Replacements in a minibinder against a STAS domain-containing protein

The target was a STAS domain-containing protein from Planctomycetia.

Target sequence: MALNIRNDGDVTILSNFRQLMNDPRYVDSARDVDEQLDQGARKFVMELAGVHETGASFLGVLMTLTREIRRRGGEVVIARPSPQIAQFLVDMHMDDFWDVFRSVDEAQQFYGRHDVE

Starting binder sequence: MTFLERFIKAKTDEERLKIFREIYEIFAKKLGIPPEDAIGLVVLAFDSELDFRLRKEAKDEEQKKKLEEENKKQKKLFKETAKKLLEELKKQ

Folding the sequences together gives this model.
């Protein structure tokens, strides 16, 4: 299963991380994000609905996607983390690493408020 | 203060090694992975957080370019510190 990618206005929403992590080809997700960046995408949301497992592979995917986006001038935020994911980020000292929202709509509103540059 | 902020403010290589060691050991323990892999994840986190800070701190294009150059130097330091820690592990 591949990373799900959709564009809603100028915001790119990445989803289906639960099913992505069940497929050893999850390592290809960075290529998919790079293609979006090539097309001009710069505002990303990682929607983590349904993800309850944590671990090095999952963190590695989040970090890899985040690094690719940020080094190319993009922004990336988290939407809909489970309580387990939220606590995992605190435990890893990464709770300030992303802006976190309860919904994709809130993440999109965040991007609208910061769209002046 | 975040681990990246502590790293950036450190004045000596020994301080930078200590800070980097603190966080990679947390990653290795909490994730149950070899320390070599944890070091790699810390480099990814530091690189990414530094780029994030650039976007929040830059006020105009001139400042953005200056910060980008400073960030290149800092990212090189992350990698140099990681290399020293990897060499440290090989002495085991």

All structures and outcomes here were computed, and none was measured in an experiment.

1. The first step was Arg55Tyr, in the binder's third helix. The arginine lay against target Glu75, formed a salt bridge with it and hydrogen-bonded to the backbone of Gly73. The variant's predicted binding was on par with that of the starting sequence, which remained the working design. Tyrosine only grazed Gly73, so the polar contacts it gave up seemed to count for little.

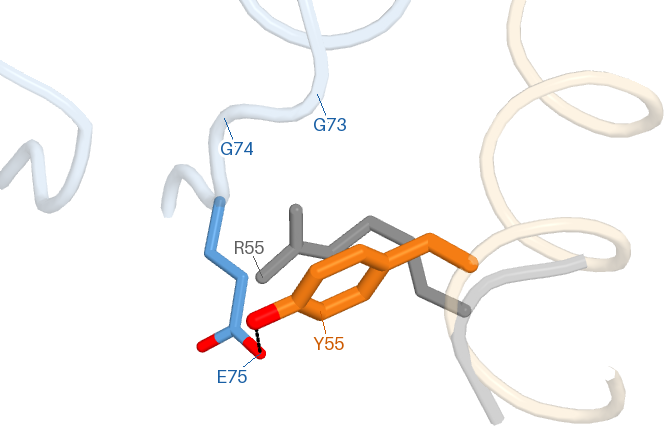
Arg55Tyr, with the old side chain in gray, the new one in orange, and target Gly73, Gly74 and Glu75 in blue. Dashes in these pictures mark polar contacts in a single prediction; the discussion ignores those that don't recur across predictions.

2. Leu44Phe changed a third-helix leucine that rested on target Met63 and Arg67. It made for a worse predicted binder, and leucine stayed. The variant could not be placed reliably on the target, so a poor fit of the larger, rigid ring was only a guess.

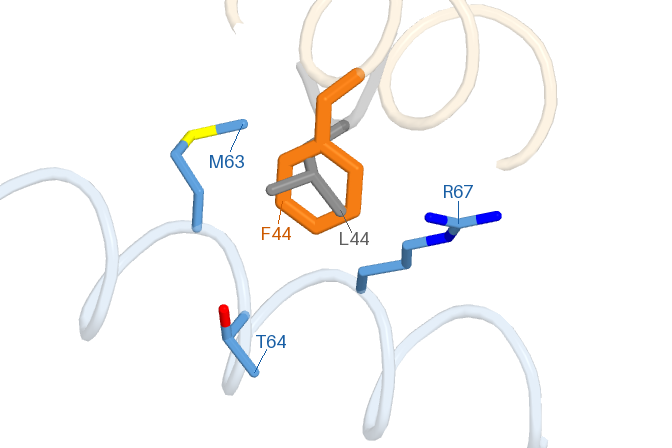
Leu44Phe beside target Met63, Thr64 and Arg67.

3. In the second helix, Phe27Leu replaced a ring that packed against target Met92 and Met94. This replacement was predicted to underperform the working design and was dropped. No trustworthy arrangement of the complex emerged. Methionines pack well against aromatic faces, and the smaller leucine may have offered them too little surface.

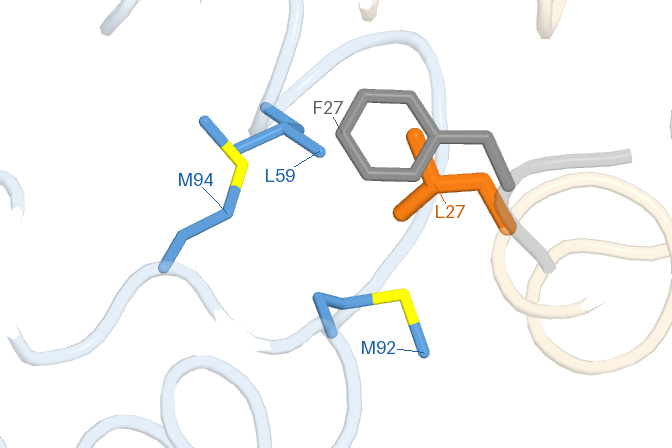
Phe27Leu with target Leu59, Met92 and Met94.

4. Ser48Tyr altered a third-helix serine that touched target Arg67 and Phe97 and hydrogen-bonded to Arg70. The variant's computed binding was weaker than that of the working design, which kept its serine. The modelled complex was too uncertain to assign contacts, but a phenol ring plausibly needed more room than the site allowed.

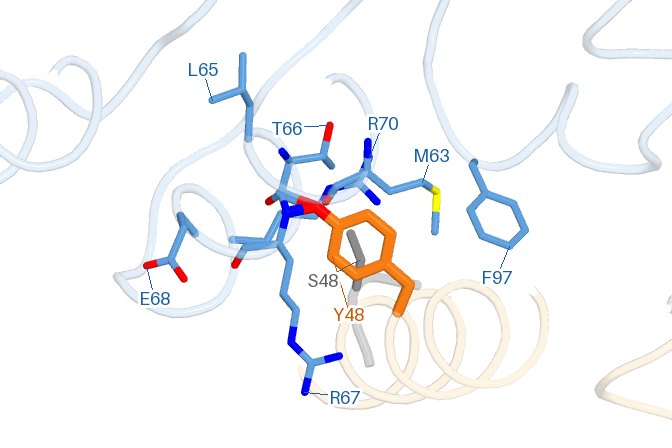
Ser48Tyr among target residues including Met63, Thr66, Arg67, Arg70 and Phe97.

5. One turn further along, Phe52Gln replaced a ring that leaned on target Arg70. It made for a far better predicted binder and entered the working design. Glutamine kept the packing against Arg70 and added a hydrogen bond to it, while binder Ser48 lost its side-chain bond to Arg70 and its contact with Arg67. An amide that can accept a hydrogen bond probably suited this charged patch better than a bulky hydrophobic ring.

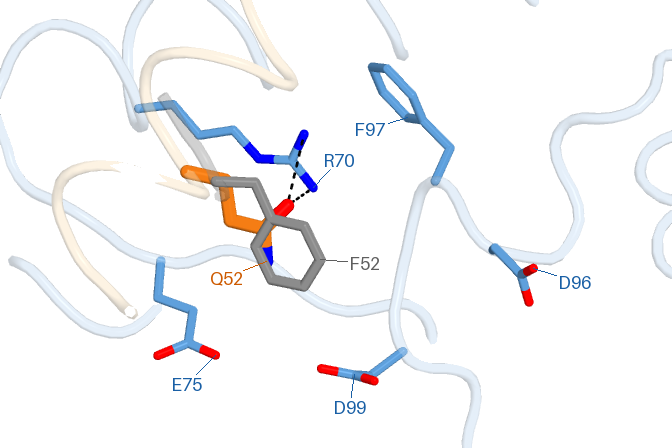
Phe52Gln with target Arg70, Glu75, Asp96, Phe97 and Asp99.

6. Phe27Trp returned to the second-helix ring seated on target Met92 and Met94. The variant outperformed the working design in the predictions, so Trp27 was carried forward with Gln52. The indole retained both methionines, reached target Leu59 and hydrogen-bonded to the backbone of Met92. Elsewhere, binder Ile23 met target His93, and binder Asp51 left Arg71. Taken with the leucine result, this suggested a site that rewards a broad aromatic surface, perhaps helped by the indole NH.

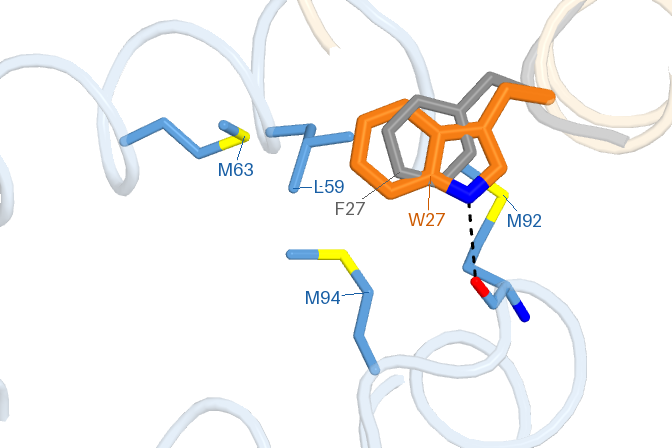
Phe27Trp with target Leu59, Met63, Met92 and Met94.

7. Next came Ser48Leu. In the working design, this serine now touched target Phe97 and bonded to Arg70 through its own backbone. The variant's predicted binding was far weaker, and it was set aside. Leucine lay instead against target Met63, Thr66 and Arg67. Binder Ile33 and Leu41 picked up Ala56 and Met63, respectively, but binder Asp51 came away from Arg70. As with tyrosine, bulk was the likely trouble, here apparently shifting the helix off Arg70.

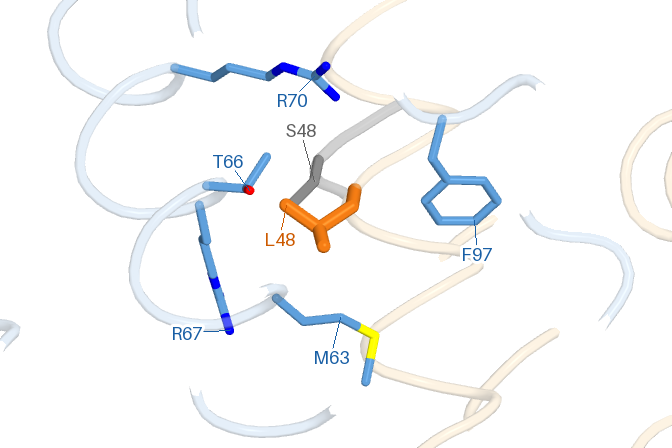
Ser48Leu amid target Met63, Thr66, Arg67, Arg70 and Phe97.

8. Ile23Arg put a long, charged side chain in the second helix, where isoleucine touched target His93. It made for an essentially unchanged binder in the predictions, and Ile23 stayed. Arginine found no lasting partner. Binder Leu44 and Ala45 lost their respective contacts with Arg67 and Phe97, while Asp51 regained target Arg71. Position 23 therefore looked peripheral.

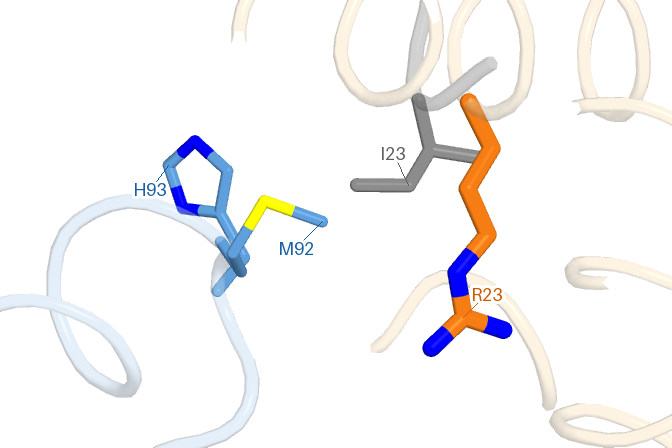
Ile23Arg near target Met92 and His93.

9. Glu49Arg reversed the charge of a third-helix residue lying against target Phe97. It was computed to underperform the working design and was not kept. Arginine still touched Phe97, and binder Asp47 gained a salt bridge to Arg67, but binder Lys30 lost its packing and salt bridge with Asp91. The bond from binder Ser48 to Arg70 also moved from backbone to side chain. A positive charge near target Arg70 may have unsettled the way the binder sat.

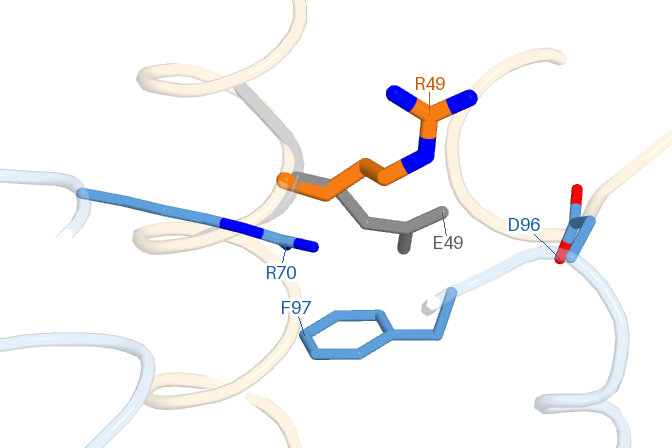
Glu49Arg alongside target Arg70, Asp96 and Phe97.

10. Leu41Ile exchanged isomers at a third-helix position that only brushed target Met63. Modelled binding was far weaker than that of the working design, so leucine was retained. Isoleucine just skimmed target Leu59, while binder Trp27 lost Leu59, Ile23 lost His93, and Ser48 lost its backbone bond to Arg70. Binder Asp51 and Arg55 gained contacts with Arg71 and Gly73. The residue's own slight contacts did not explain so large an effect, though branching at the beta carbon might have disturbed the helix or its packing.

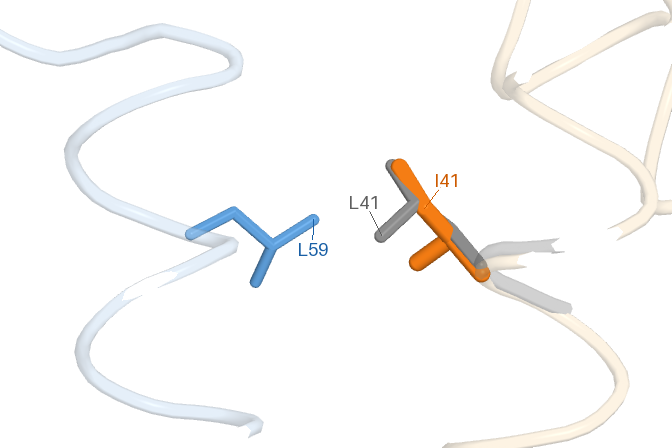
Leu41Ile next to target Leu59.

11. Lys30Arg replaced a second-helix lysine that lay against target Asp91 and Met92 and formed a salt bridge with the aspartate. It made for a binder of about the same predicted strength, and lysine stayed. Arginine reproduced those contacts, suggesting that either long, positive side chain would serve. Meanwhile, binder Glu49 left Phe97, and Ser48 bonded to target Arg70 through its side chain in place of its backbone.

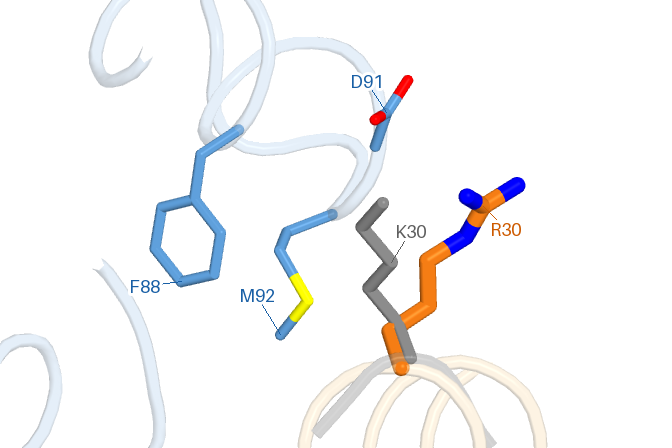
Lys30Arg with target Phe88, Asp91 and Met92.

12. In the first helix, Phe3Thr replaced a ring resting on target His93. The variant fell short of the working design in the predictions and was dropped. Threonine made no persistent contact with the target, and binder Ser48 again switched to a side-chain bond with Arg70. The short, polar side chain probably could not reach far enough to cover the histidine.

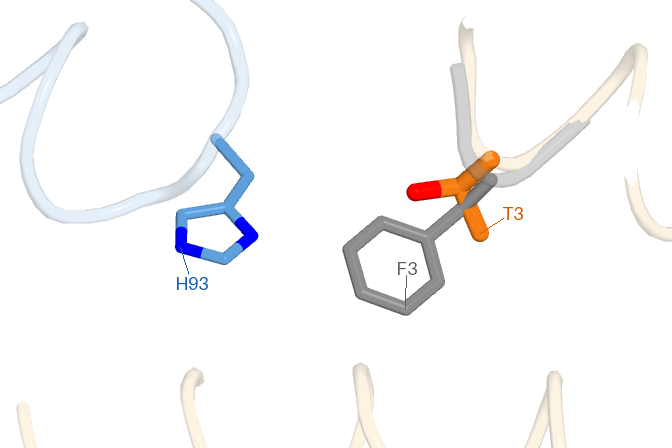
Phe3Thr beside target His93.

13. Leu31Phe changed a second-helix leucine nestled among target Gly55, Ala56, Phe88 and Met92. Predicted binding was far weaker than that of the working design, which kept Leu31. There was no dependable model of how this variant sat on the target. Given how closely the leucine was surrounded, the ring may simply have been too large or the wrong shape.

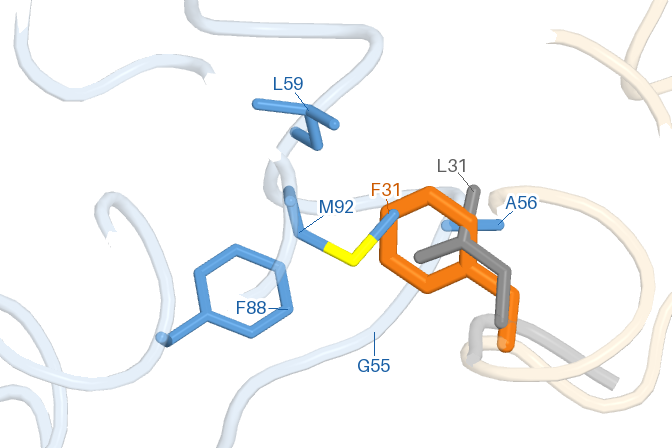
Leu31Phe among target Gly55, Ala56, Leu59, Phe88 and Met92.

14. Ser48Gln placed a longer polar side chain where serine touched target Phe97 and made its backbone bond to Arg70. It made for a far worse predicted binder and was discarded. Glutamine hydrogen-bonded to the backbone of target Met63 and lay against Arg67 and Phe97, but the Arg70 bond was gone. Although binder Ile33 and Arg55 gained contacts, Leu44 lost target Arg67, and both Ala45 and Glu49 lost Phe97. Aromatic, aliphatic and polar replacements had now all fared poorly here, pointing to size as the common cause.

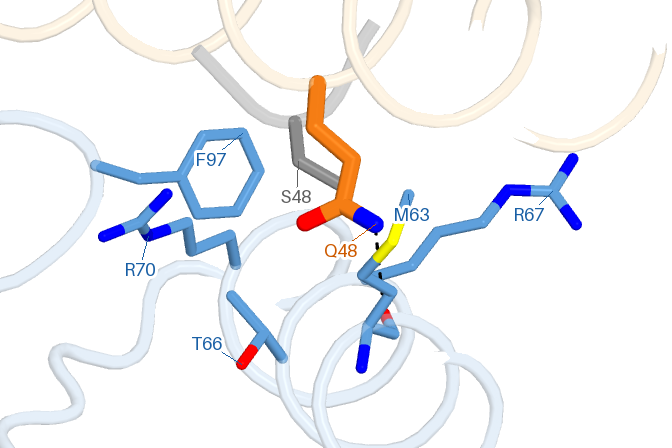
Ser48Gln with target Met63, Thr66, Arg67, Arg70 and Phe97.

15. Asp51Asn swapped a carboxylate for an amide at a third-helix position packed against target Arg70. It was predicted to underperform the working design by a wide margin, and aspartate stayed. Asparagine touched both Arg70 and Arg71, and binder Asp47 paired with Arg67, but binder Ser48 lost its backbone bond to Arg70. Since the shape hardly changed, negative charge near these arginines probably mattered, even without a direct salt bridge.

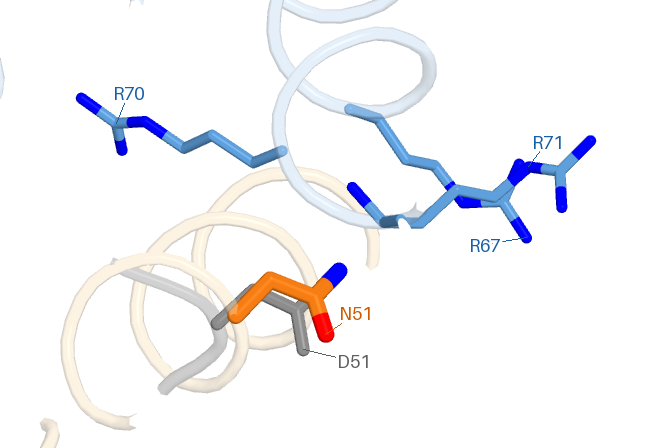
Asp51Asn beside target Arg67, Arg70 and Arg71.

16. Asp51Glu lengthened the same side chain, which rested on target Arg70, by one methylene. The variant's computed binding was weaker than that of the working design, and it was not adopted. Glutamate reached both Arg70 and Arg71, while binder Ile23 lost His93 and Lys30 lost its salt bridge to target Asp91. The penalty was smaller than with asparagine, suggesting that the charge helped but that aspartate's short reach mattered too.

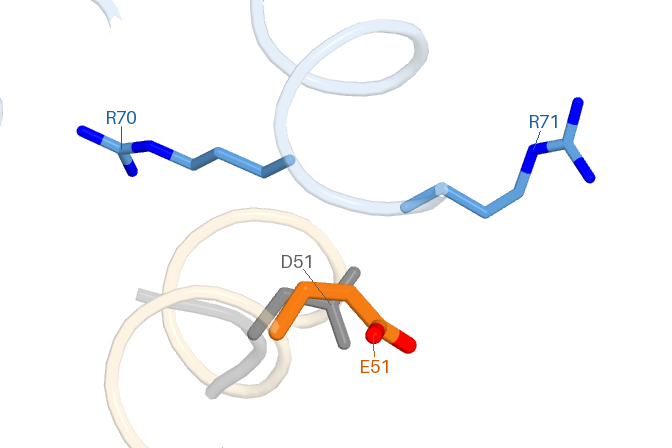
Asp51Glu beside target Arg70 and Arg71.

The best design overall was Phe52Gln+Phe27Trp. It was predicted to bind far better than the starting sequence, and its interface was modelled with confidence.

Final binder sequence: MTFLERFIKAKTDEERLKIFREIYEIWAKKLGIPPEDAIGLVVLAFDSELDQRLRKEAKDEEQKKKLEEENKKQKKLFKETAKKLLEELKKQ

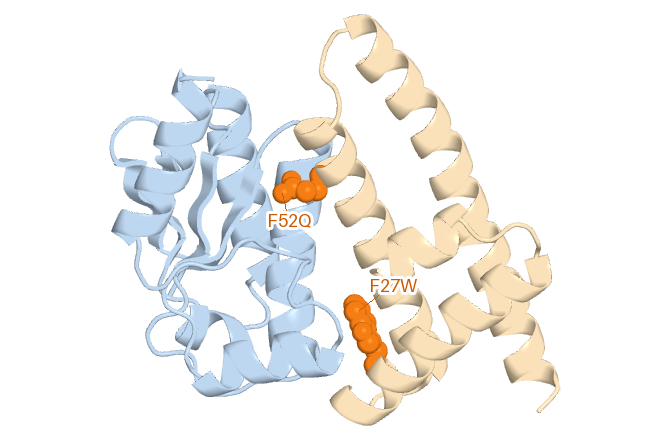
The whole final complex, with the target in pale blue, the binder in pale orange, and the changed side chains, Trp27 and Gln52, as orange spheres.

On the binder's second helix, the predictions favored closely fitted hydrophobic side chains. Position 27 did best with tryptophan, which spanned target Leu59, Met92 and Met94 and bonded to the Met92 backbone, while position 31 preferred leucine against target Gly55, Ala56, Phe88 and Met92. Nearby, binder Phe3 covered target His93 together with Ile23 and Ile26, and either lysine or arginine at position 30 paired with target Asp91.

On the third helix, they favored polar side chains around target Arg70: a small serine at 48, a short, negative aspartate at 51 and glutamine at 52, although Gln52 kept only its packing against Arg70 in the final model. Leucine was preferred at 41 and 44. Binder Arg55 and Lys56 formed salt bridges with target Glu75 and Asp99, but the first appeared dispensable and the second was never tested.

The predictions argued against extra bulk at 31, 44 or 48, losing the aromatic ring at 3 or 27, beta branching at 41, a positive charge at 49, and neutralizing or lengthening Asp51. Even conservative replacements could be costly, and new contacts did not reliably improve predicted binding when they displaced existing ones.